Design review of a minibinder against a divergent 4Fe-4S mono-cluster protein

The site on this bacterial divergent 4Fe-4S mono-cluster domain-containing protein posed a mixed chemical problem. Aromatic and aliphatic side chains lay among basic residues and loops with open backbone groups, so a binder had to cover nonpolar surface while accommodating charges and hydrogen bonds.

Target sequence: MKKAYEGKDVTVYFDSEVCIHSGHCVKSLPSVFDVKKRPWIEADGAEAEEVMRVIDGCPSGALSYERREANGTETSGT

Starting binder, 89 residues: SNMYELSVKEYIAALREGAKKHPDFAKYIRQIIKKLETMEDSDLEPVTRGFLVKLILALRNAKSKQEIKDFFRRTKDFIRIMFGVNVNL

Here is the predicted structure of the unmutated complex.
Amino acid sequence: MKKAYEGKDVTVYFDSEVCIHSGHCVKSLPSVFDVKKRPWIEADGAEAEEVMRVIDGCPSGALSYERREANGTETSGT
Amino acid sequence: SNMYELSVKEYIAALREGAKKHPDFAKYIRQIIKKLETMEDSDLEPVTRGFLVKLILALRNAKSKQEIKDFFRRTKDFIRIMFGVNVNL
């Protein structure tokens, strides 16, 4: 089951079973993905477009996202 | 089925069993254990728990040294960042 990490502009989902632990996201965007923090994902740690771009590069698909808007158009990345 | 919910101490015990079974990799496993000994259960985020589960299962189920070597090579950047351990395999 994916765990949700809500931010102002984007919600990030993480599936620990799918993750291959390559370290890609932590290396690419440490302001958002910091394995030494609780929670380890801070969805507001960078601009939403940067977060989405880094997640799109995730090699296993363990991370996904959903753009948040009050009356919004959604952009899903998988 | 509940391996994702183990305590730090339970992860350490399982890793000690893995190190005994696989002496060629015990150096790295013991360094991971040393870092875990500084942590509390609340310090284990899902990404770290997922890594520990997969490492323990790899140590238990591997059919060859090459499978364990490939696991460490694939995860070496994560291991360095999370545990401060440099894998050279």

All structures and effects on binding were computed, not measured, and may be mistaken.

At the start, binder helices 3 and 4 met target H21 through V47, F51, K54, T75 and F78. Binder P46 and V47 covered target F14, while binder D43 and D77 formed salt bridges with target R38 and K27, respectively. Each design applied swaps to the incumbent, the best design up to that point.

K35E + F51L was expected to enhance affinity and became the incumbent. Binder K35, in helix 2, had sat near target K36, and glutamate removed that pairing of like charges without forming a steady contact. In helix 3, L51 kept the backbone hydrogen bond and packing that phenylalanine had made with target H21, while binder K54 stopped packing against target E17. Reduced repulsion or a better fit for leucine could have accounted for the gain.

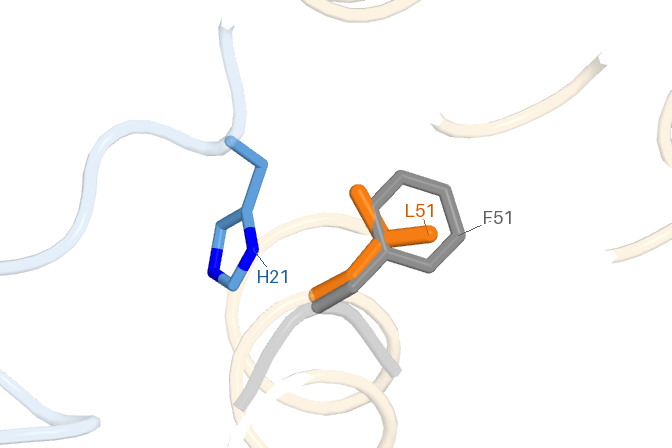
F51L beside target H21, with the old side chain in gray, the new one in orange and the target in blue. Here and below, any dashes link polar atoms that lie close in one sampled model; the text follows the consensus of the predictions, so the two can differ.

The calculation strongly disfavored E45Y + G50L + K54I. Binder loop residue E45 had lain along target R38, P39 and W40, G50 had grazed target S16 and H21, and K54 had hydrogen bonded to target H21 and the backbone of S16 and C19. The variant could not be placed reliably. Isoleucine cannot supply lysine's side-chain hydrogen bonds, and leucine may have crowded the space left by glycine.

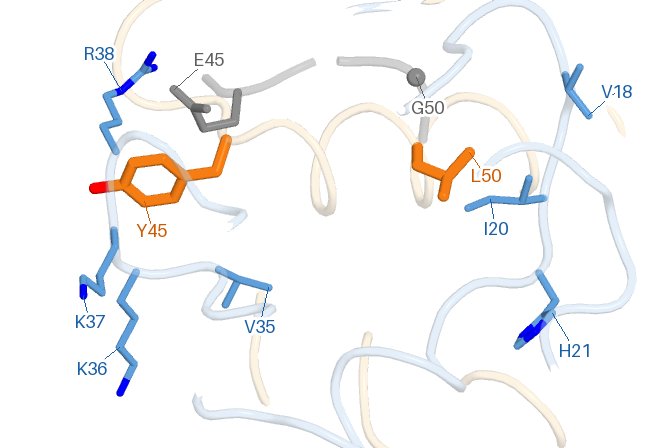
E45Y and G50L with target V18, I20, H21 and V35 through R38.

E45P + M82A was expected to enhance affinity greatly, and both swaps were carried forward. Binder P45 traded glutamate's contacts with target R38 and P39, and its hydrogen bond to the W40 backbone, for packing against V35 and W40. In helix 4, A82 gave up methionine's contact with target V35 and made a backbone hydrogen bond to target K36. Binder P46 also reached target K3, and binder F78 reached target G23. A stiffer loop and a smaller side chain may together have let the binder sit closer.

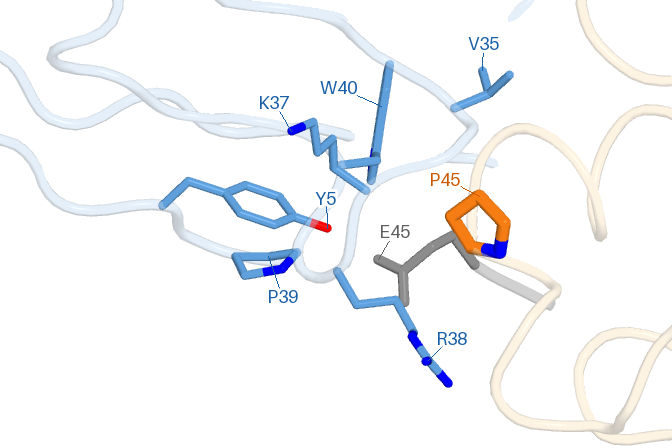
E45P among target Y5, V35, R38, P39 and W40.

With L51Q + K54I + F78L, affinity was expected to fall sharply, and the incumbent stayed. All three original binder residues had touched target H21, with F78 also covering G23 and V35. No dependable model of the new complex emerged. Added polarity at 51, the missing amine at 54 and the smaller side chain at 78 were all plausible causes.

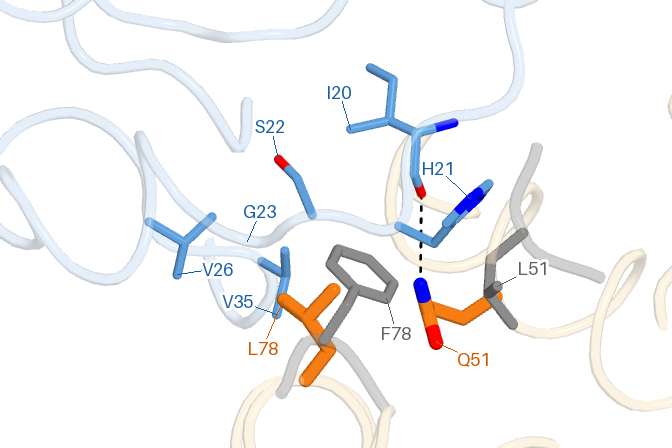
F78L and L51Q near target I20 through G23, V26 and V35.

T48D + D77I + I81Y was heavily disfavored by the calculation. Binder T48 had brushed target V35, D77 had paired with target K27, and I81 had rested on target V26. The new contacts were uncertain, but isoleucine could not have kept the salt bridge. A carboxylate beside a valine, or a bulky ring at 81, may have added to the cost.

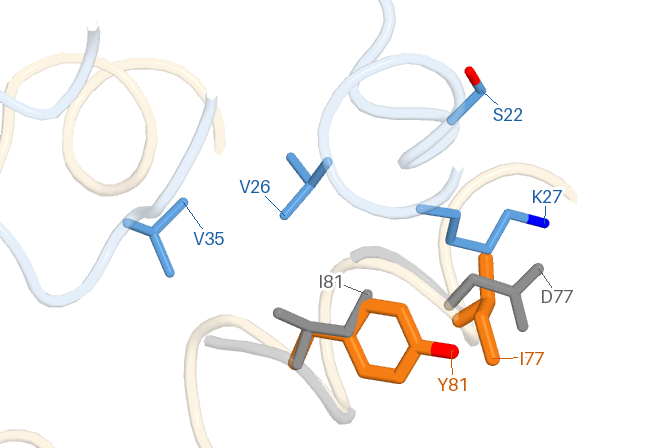
I81Y and D77I laid onto the earlier design's pose, with target S22, V26, K27 and V35.

Q31K + T75S + A82M was expected to reduce affinity substantially and was dropped. Binder position 31, in helix 2, had no steady contact in either form. Serine at 75 only skimmed target I20 and H21, where threonine had packed against H21. M82 regained target V35 but lost the backbone bond to K36. Binder P45 also left target V35, and K54 lost its hydrogen bond to target H21. This fitted a preference for alanine at 82 without isolating it.

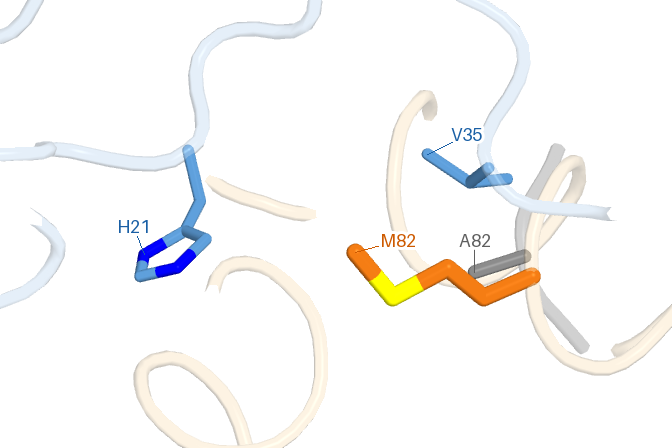
A82M with target H21 and V35.

The calculation disfavored V47A + K54H + T75V by a wide margin. Binder V47 had packed against target F14 and W40, while K54 and T75 had engaged the loop carrying target H21. With no trustworthy arrangement to inspect, the explanation remained an inference: alanine offered less surface to the aromatic pair, and histidine lacked lysine's reach toward the target backbone.

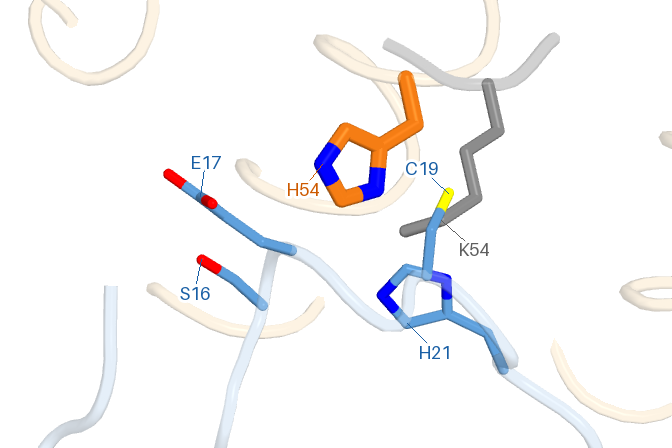
K54H beside target S16, E17, C19 and H21.

A large reduction in affinity was expected from T75M + F78H + A82K. These helix 4 positions had spanned the target from H21 to V35 and K36, and the variant's placement was unresolved. Histidine put a more polar ring where phenylalanine had covered target V35, and lysine at 82 may have repelled target K36.

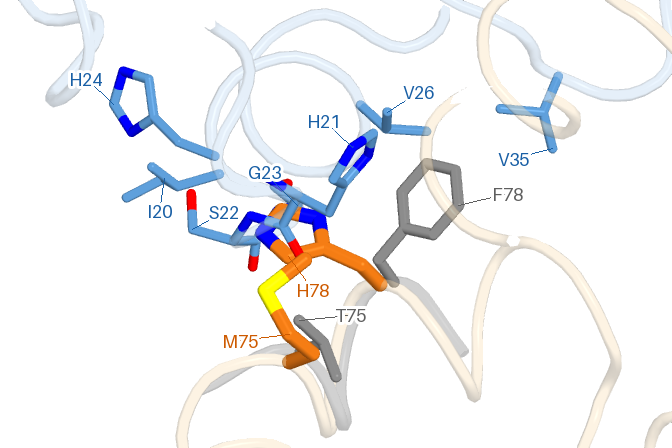
F78H and T75M laid onto the earlier design's pose, with target I20 through H24, V26 and V35.

S42D + P46D + V47H was strongly disfavored by the calculation. Binder D42 bonded to target R38 through backbone. D46 lost proline's contact with target K3, kept F14 and hydrogen bonded to Y5 and W40. H47 retained valine's contacts, added packing against target H21 and V35, and made another hydrogen bond to H21. The added contacts did not explain the result, though stripping water from polar groups against an aromatic patch may have cost more than the bonds returned.

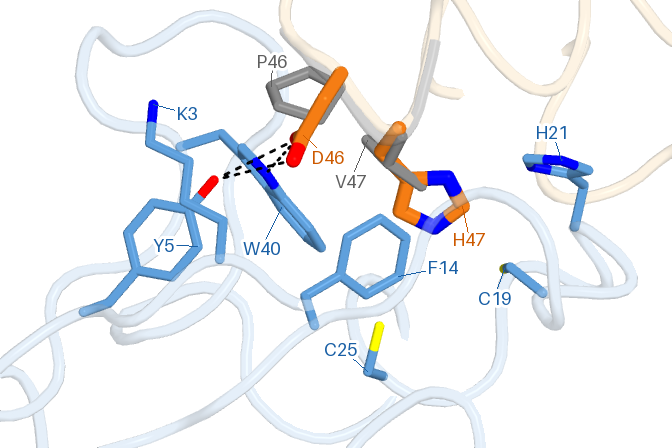
V47H and P46D with target K3, Y5, F14, H21 and W40.

V47T + G50S + L51F was expected to reduce affinity markedly. Binder T47 and F51 kept their predecessors' contacts, and S50 packed against target S16 and bonded to its backbone. Binder K54 gained a bond to the target E17 backbone but lost the one to H21, while binder Y4 and S42 lost target E17 and R38, respectively. Serine may have nudged helix 3 outward, or threonine's hydroxyl may have suited the aromatic patch poorly.

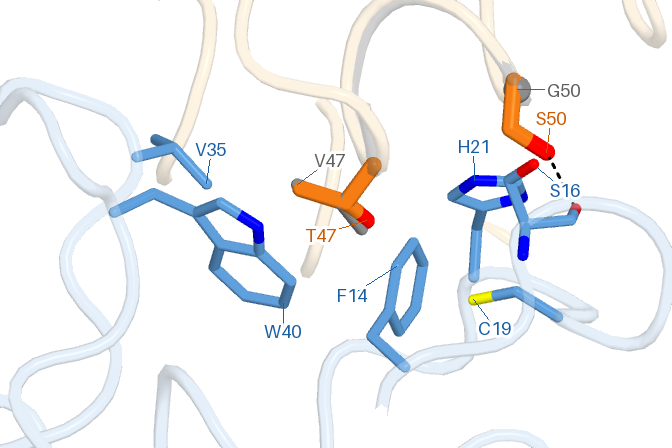
V47T and G50S with target F14, S16, H21 and W40.

The calculation disfavored S42N + D77N. Binder N42 packed against target R38 and made a backbone hydrogen bond to it, whereas N77 lost the salt bridge to target K27 and kept only glancing contact with K27 and S22. Loss of the charge pair was the likelier cause, although neither swap was tested alone.

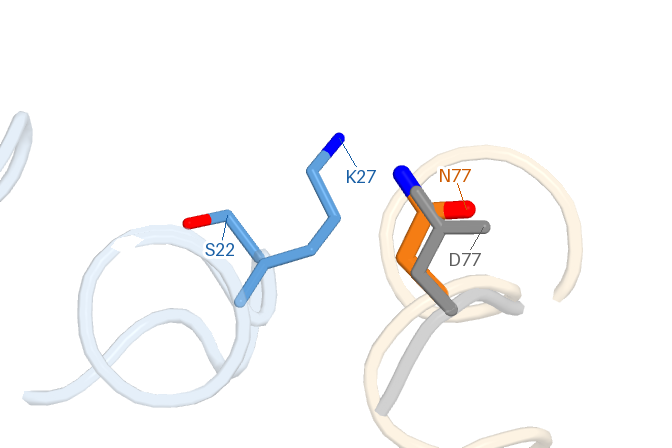
D77N beside target S22 and K27.

T48I + T75R was expected to leave affinity about unchanged, so the incumbent stood. Binder I48 packed against target V35, which threonine had hardly reached, and R75 bonded to the backbone of target I20 while staying against H21. Losses elsewhere may have offset these gains: binder P45 left target V35, and binder S42 and K54 lost their hydrogen bonds to target R38 and H21, respectively.

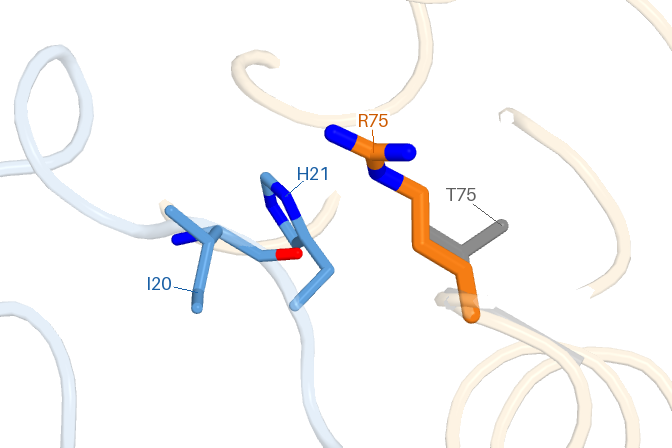
T75R beside target I20 and H21.

Reduced affinity was expected for L51F + R74M. Binder F51 made the same contacts with target H21 as leucine had. In helix 4, M74 packed against target I20, which arginine had only brushed, but binder F78 lost target G23. The result agreed with the earlier designs that had favored leucine over phenylalanine at 51, though other swaps accompanied every comparison.

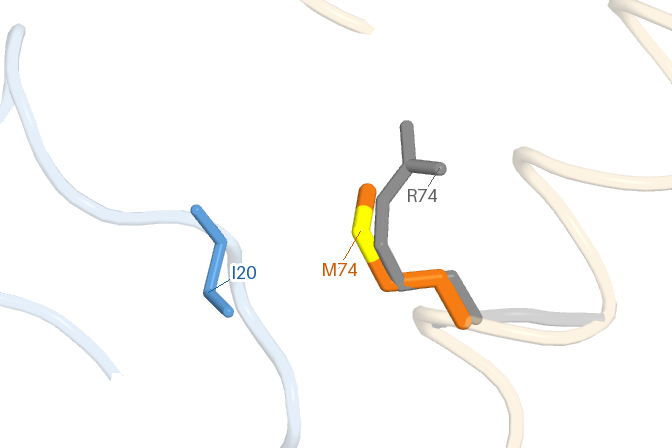
R74M beside target I20.

P45A + G50Y + T75Y was heavily disfavored by the calculation. Binder P45 had covered target V35 and W40, G50 had lain close to target S16 and H21, and T75 had leaned on H21. The new binding geometry could not be established. Tyrosines at 50 and 75 may have overfilled the space around that histidine, and alanine removed proline's restraint on the loop.

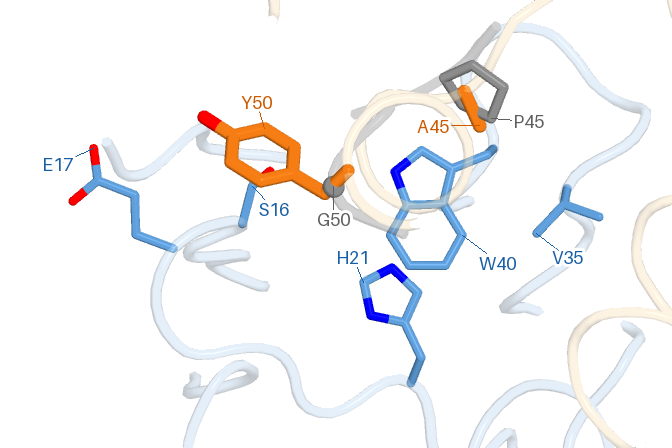
P45A and G50Y with target S16, E17, H21, V35 and W40.

V47A + R74D + T75D was expected to reduce affinity severely. Binder V47 had covered target F14 and W40, and R74 and T75 had faced the target H21 loop. Modelling gave no credible set of new contacts. Alanine probably left the aromatic patch underfilled, and adjacent aspartates would have been poor partners for the loop's backbone carbonyls.

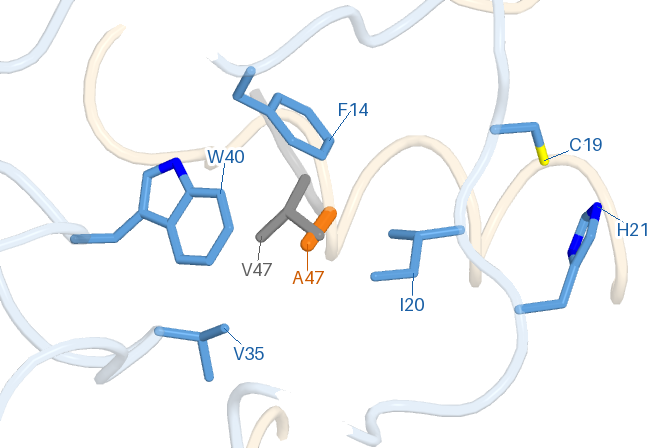
V47A among target F14, C19, I20, H21, V35 and W40.

The calculation favored Q31K + P46I + T75R, which became the incumbent. Binder K31 made no steady contact. At the start of helix 3, I46 kept target F14, gave up K3, and gained packing and a backbone hydrogen bond with S16, possibly helped by the amide hydrogen that proline lacks. R75 again bonded to the target I20 backbone and lay against H21. Binder D43 lost its salt bridge to target R38, and K54 its bond to target H21. Since the other two swaps had appeared in designs that brought no gain, P46I was a plausible but unproven source of the benefit.

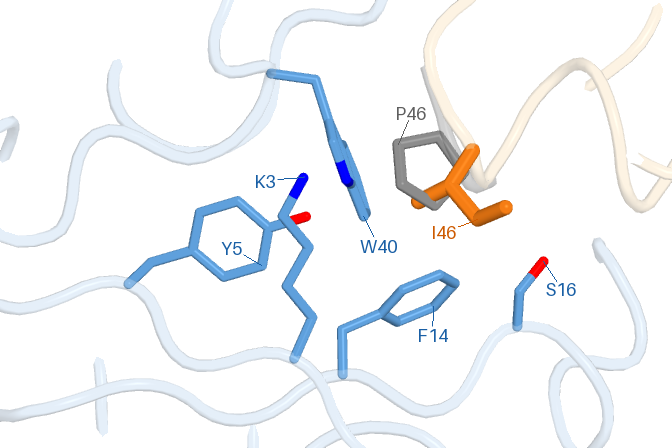
P46I with target K3, Y5, F14, S16 and W40.

T48I + F71W + R74Q was expected to enhance affinity, and all three swaps were kept. Binder I48 settled against target V35 as P45 left it, and binder F78 gained target V26. In helix 4, position 71 had no steady target contact before or after, and Q74 touched target H21 and S22 as lightly as arginine had. Better coverage of the two valines may have helped, but T48I had also appeared in a neutral design, and the contacts did not reveal what the other swaps contributed.

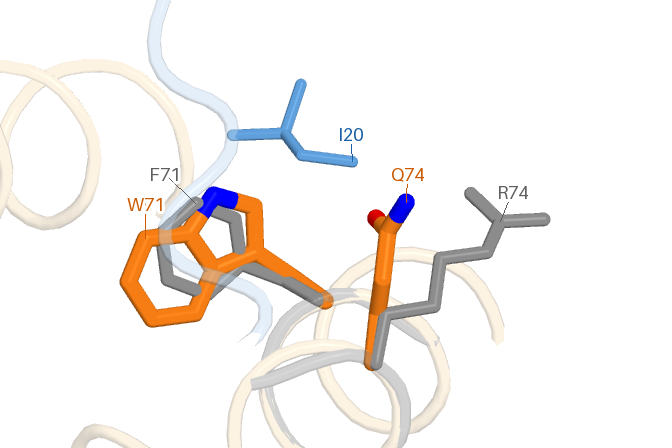
R74Q and F71W with target I20.

K54D + F78K + R80Y was strongly disfavored by the calculation. Binder K54 had bonded to the backbone of target S16, E17 and C19, F78 had covered target H21, G23, V26 and V35, and R80 had just reached target K27. No reliable complex was obtained. Aspartate presumably faced backbone carbonyls with no hydrogen to donate, while lysine brought charge to a largely nonpolar contact.

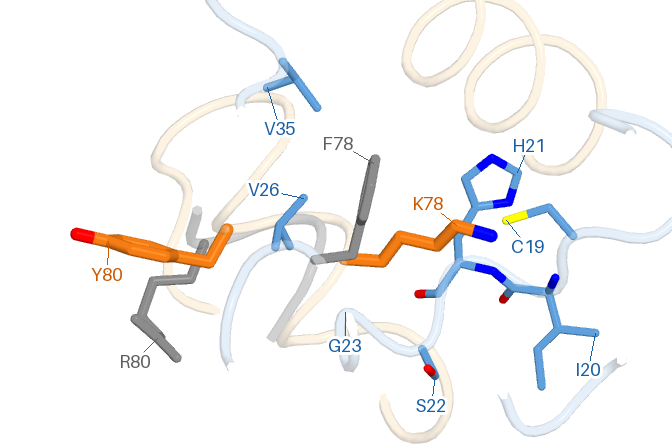
F78K and R80Y laid onto the earlier design's pose, with target C19 through G23, V26 and V35.

The best design overall carried Q31K + K35E + E45P + P46I + T48I + F51L + F71W + R74Q + T75R + M82A. Together these swaps were expected to enhance affinity greatly over the start. The interface was predicted with confidence and again included the salt bridge from binder D43 to target R38.

Final sequence: SNMYELSVKEYIAALREGAKKHPDFAKYIRKIIKELETMEDSDLPIVIRGLLVKLILALRNAKSKQEIKDWFRQRKDFIRIAFGVNVNL

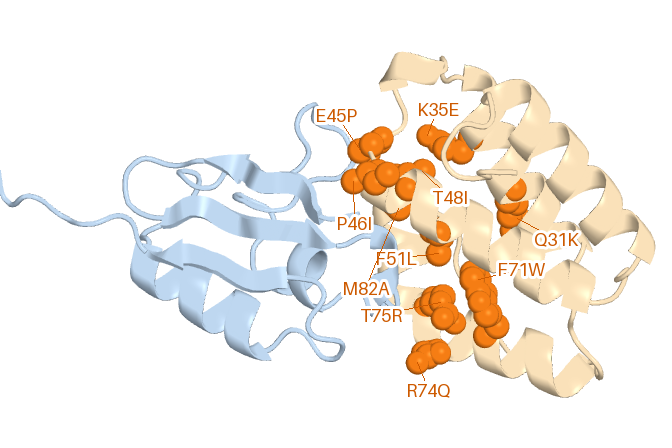
The final complex, with the target in pale blue, the binder in pale orange and side chains that differ from the start as orange spheres.

The predictions favored a binder that covered target F14, W40, V35 and V26 with nonpolar side chains: proline at 45, branched aliphatic residues at 46, 47, 48 and 81, and phenylalanine at 78. Around target H21, they favored glycine at binder position 50, leucine at 51, and long donors to the target backbone, with lysine at 54 and arginine a workable choice at 75. At the edges, they favored binder aspartates at 43 and 77 opposite target R38 and K27, a small residue at 82, and no positive charge facing target K36.

The designs they disfavored put polar groups on the aromatic patch, shrank binder V47, enlarged G50, replaced K54 or F78, or removed the charge of D77. These preferences were inferred from swaps made in combination. Extra hydrogen bonds alone were a poor guide to predicted affinity, especially where they displaced nonpolar side chains or came with losses elsewhere.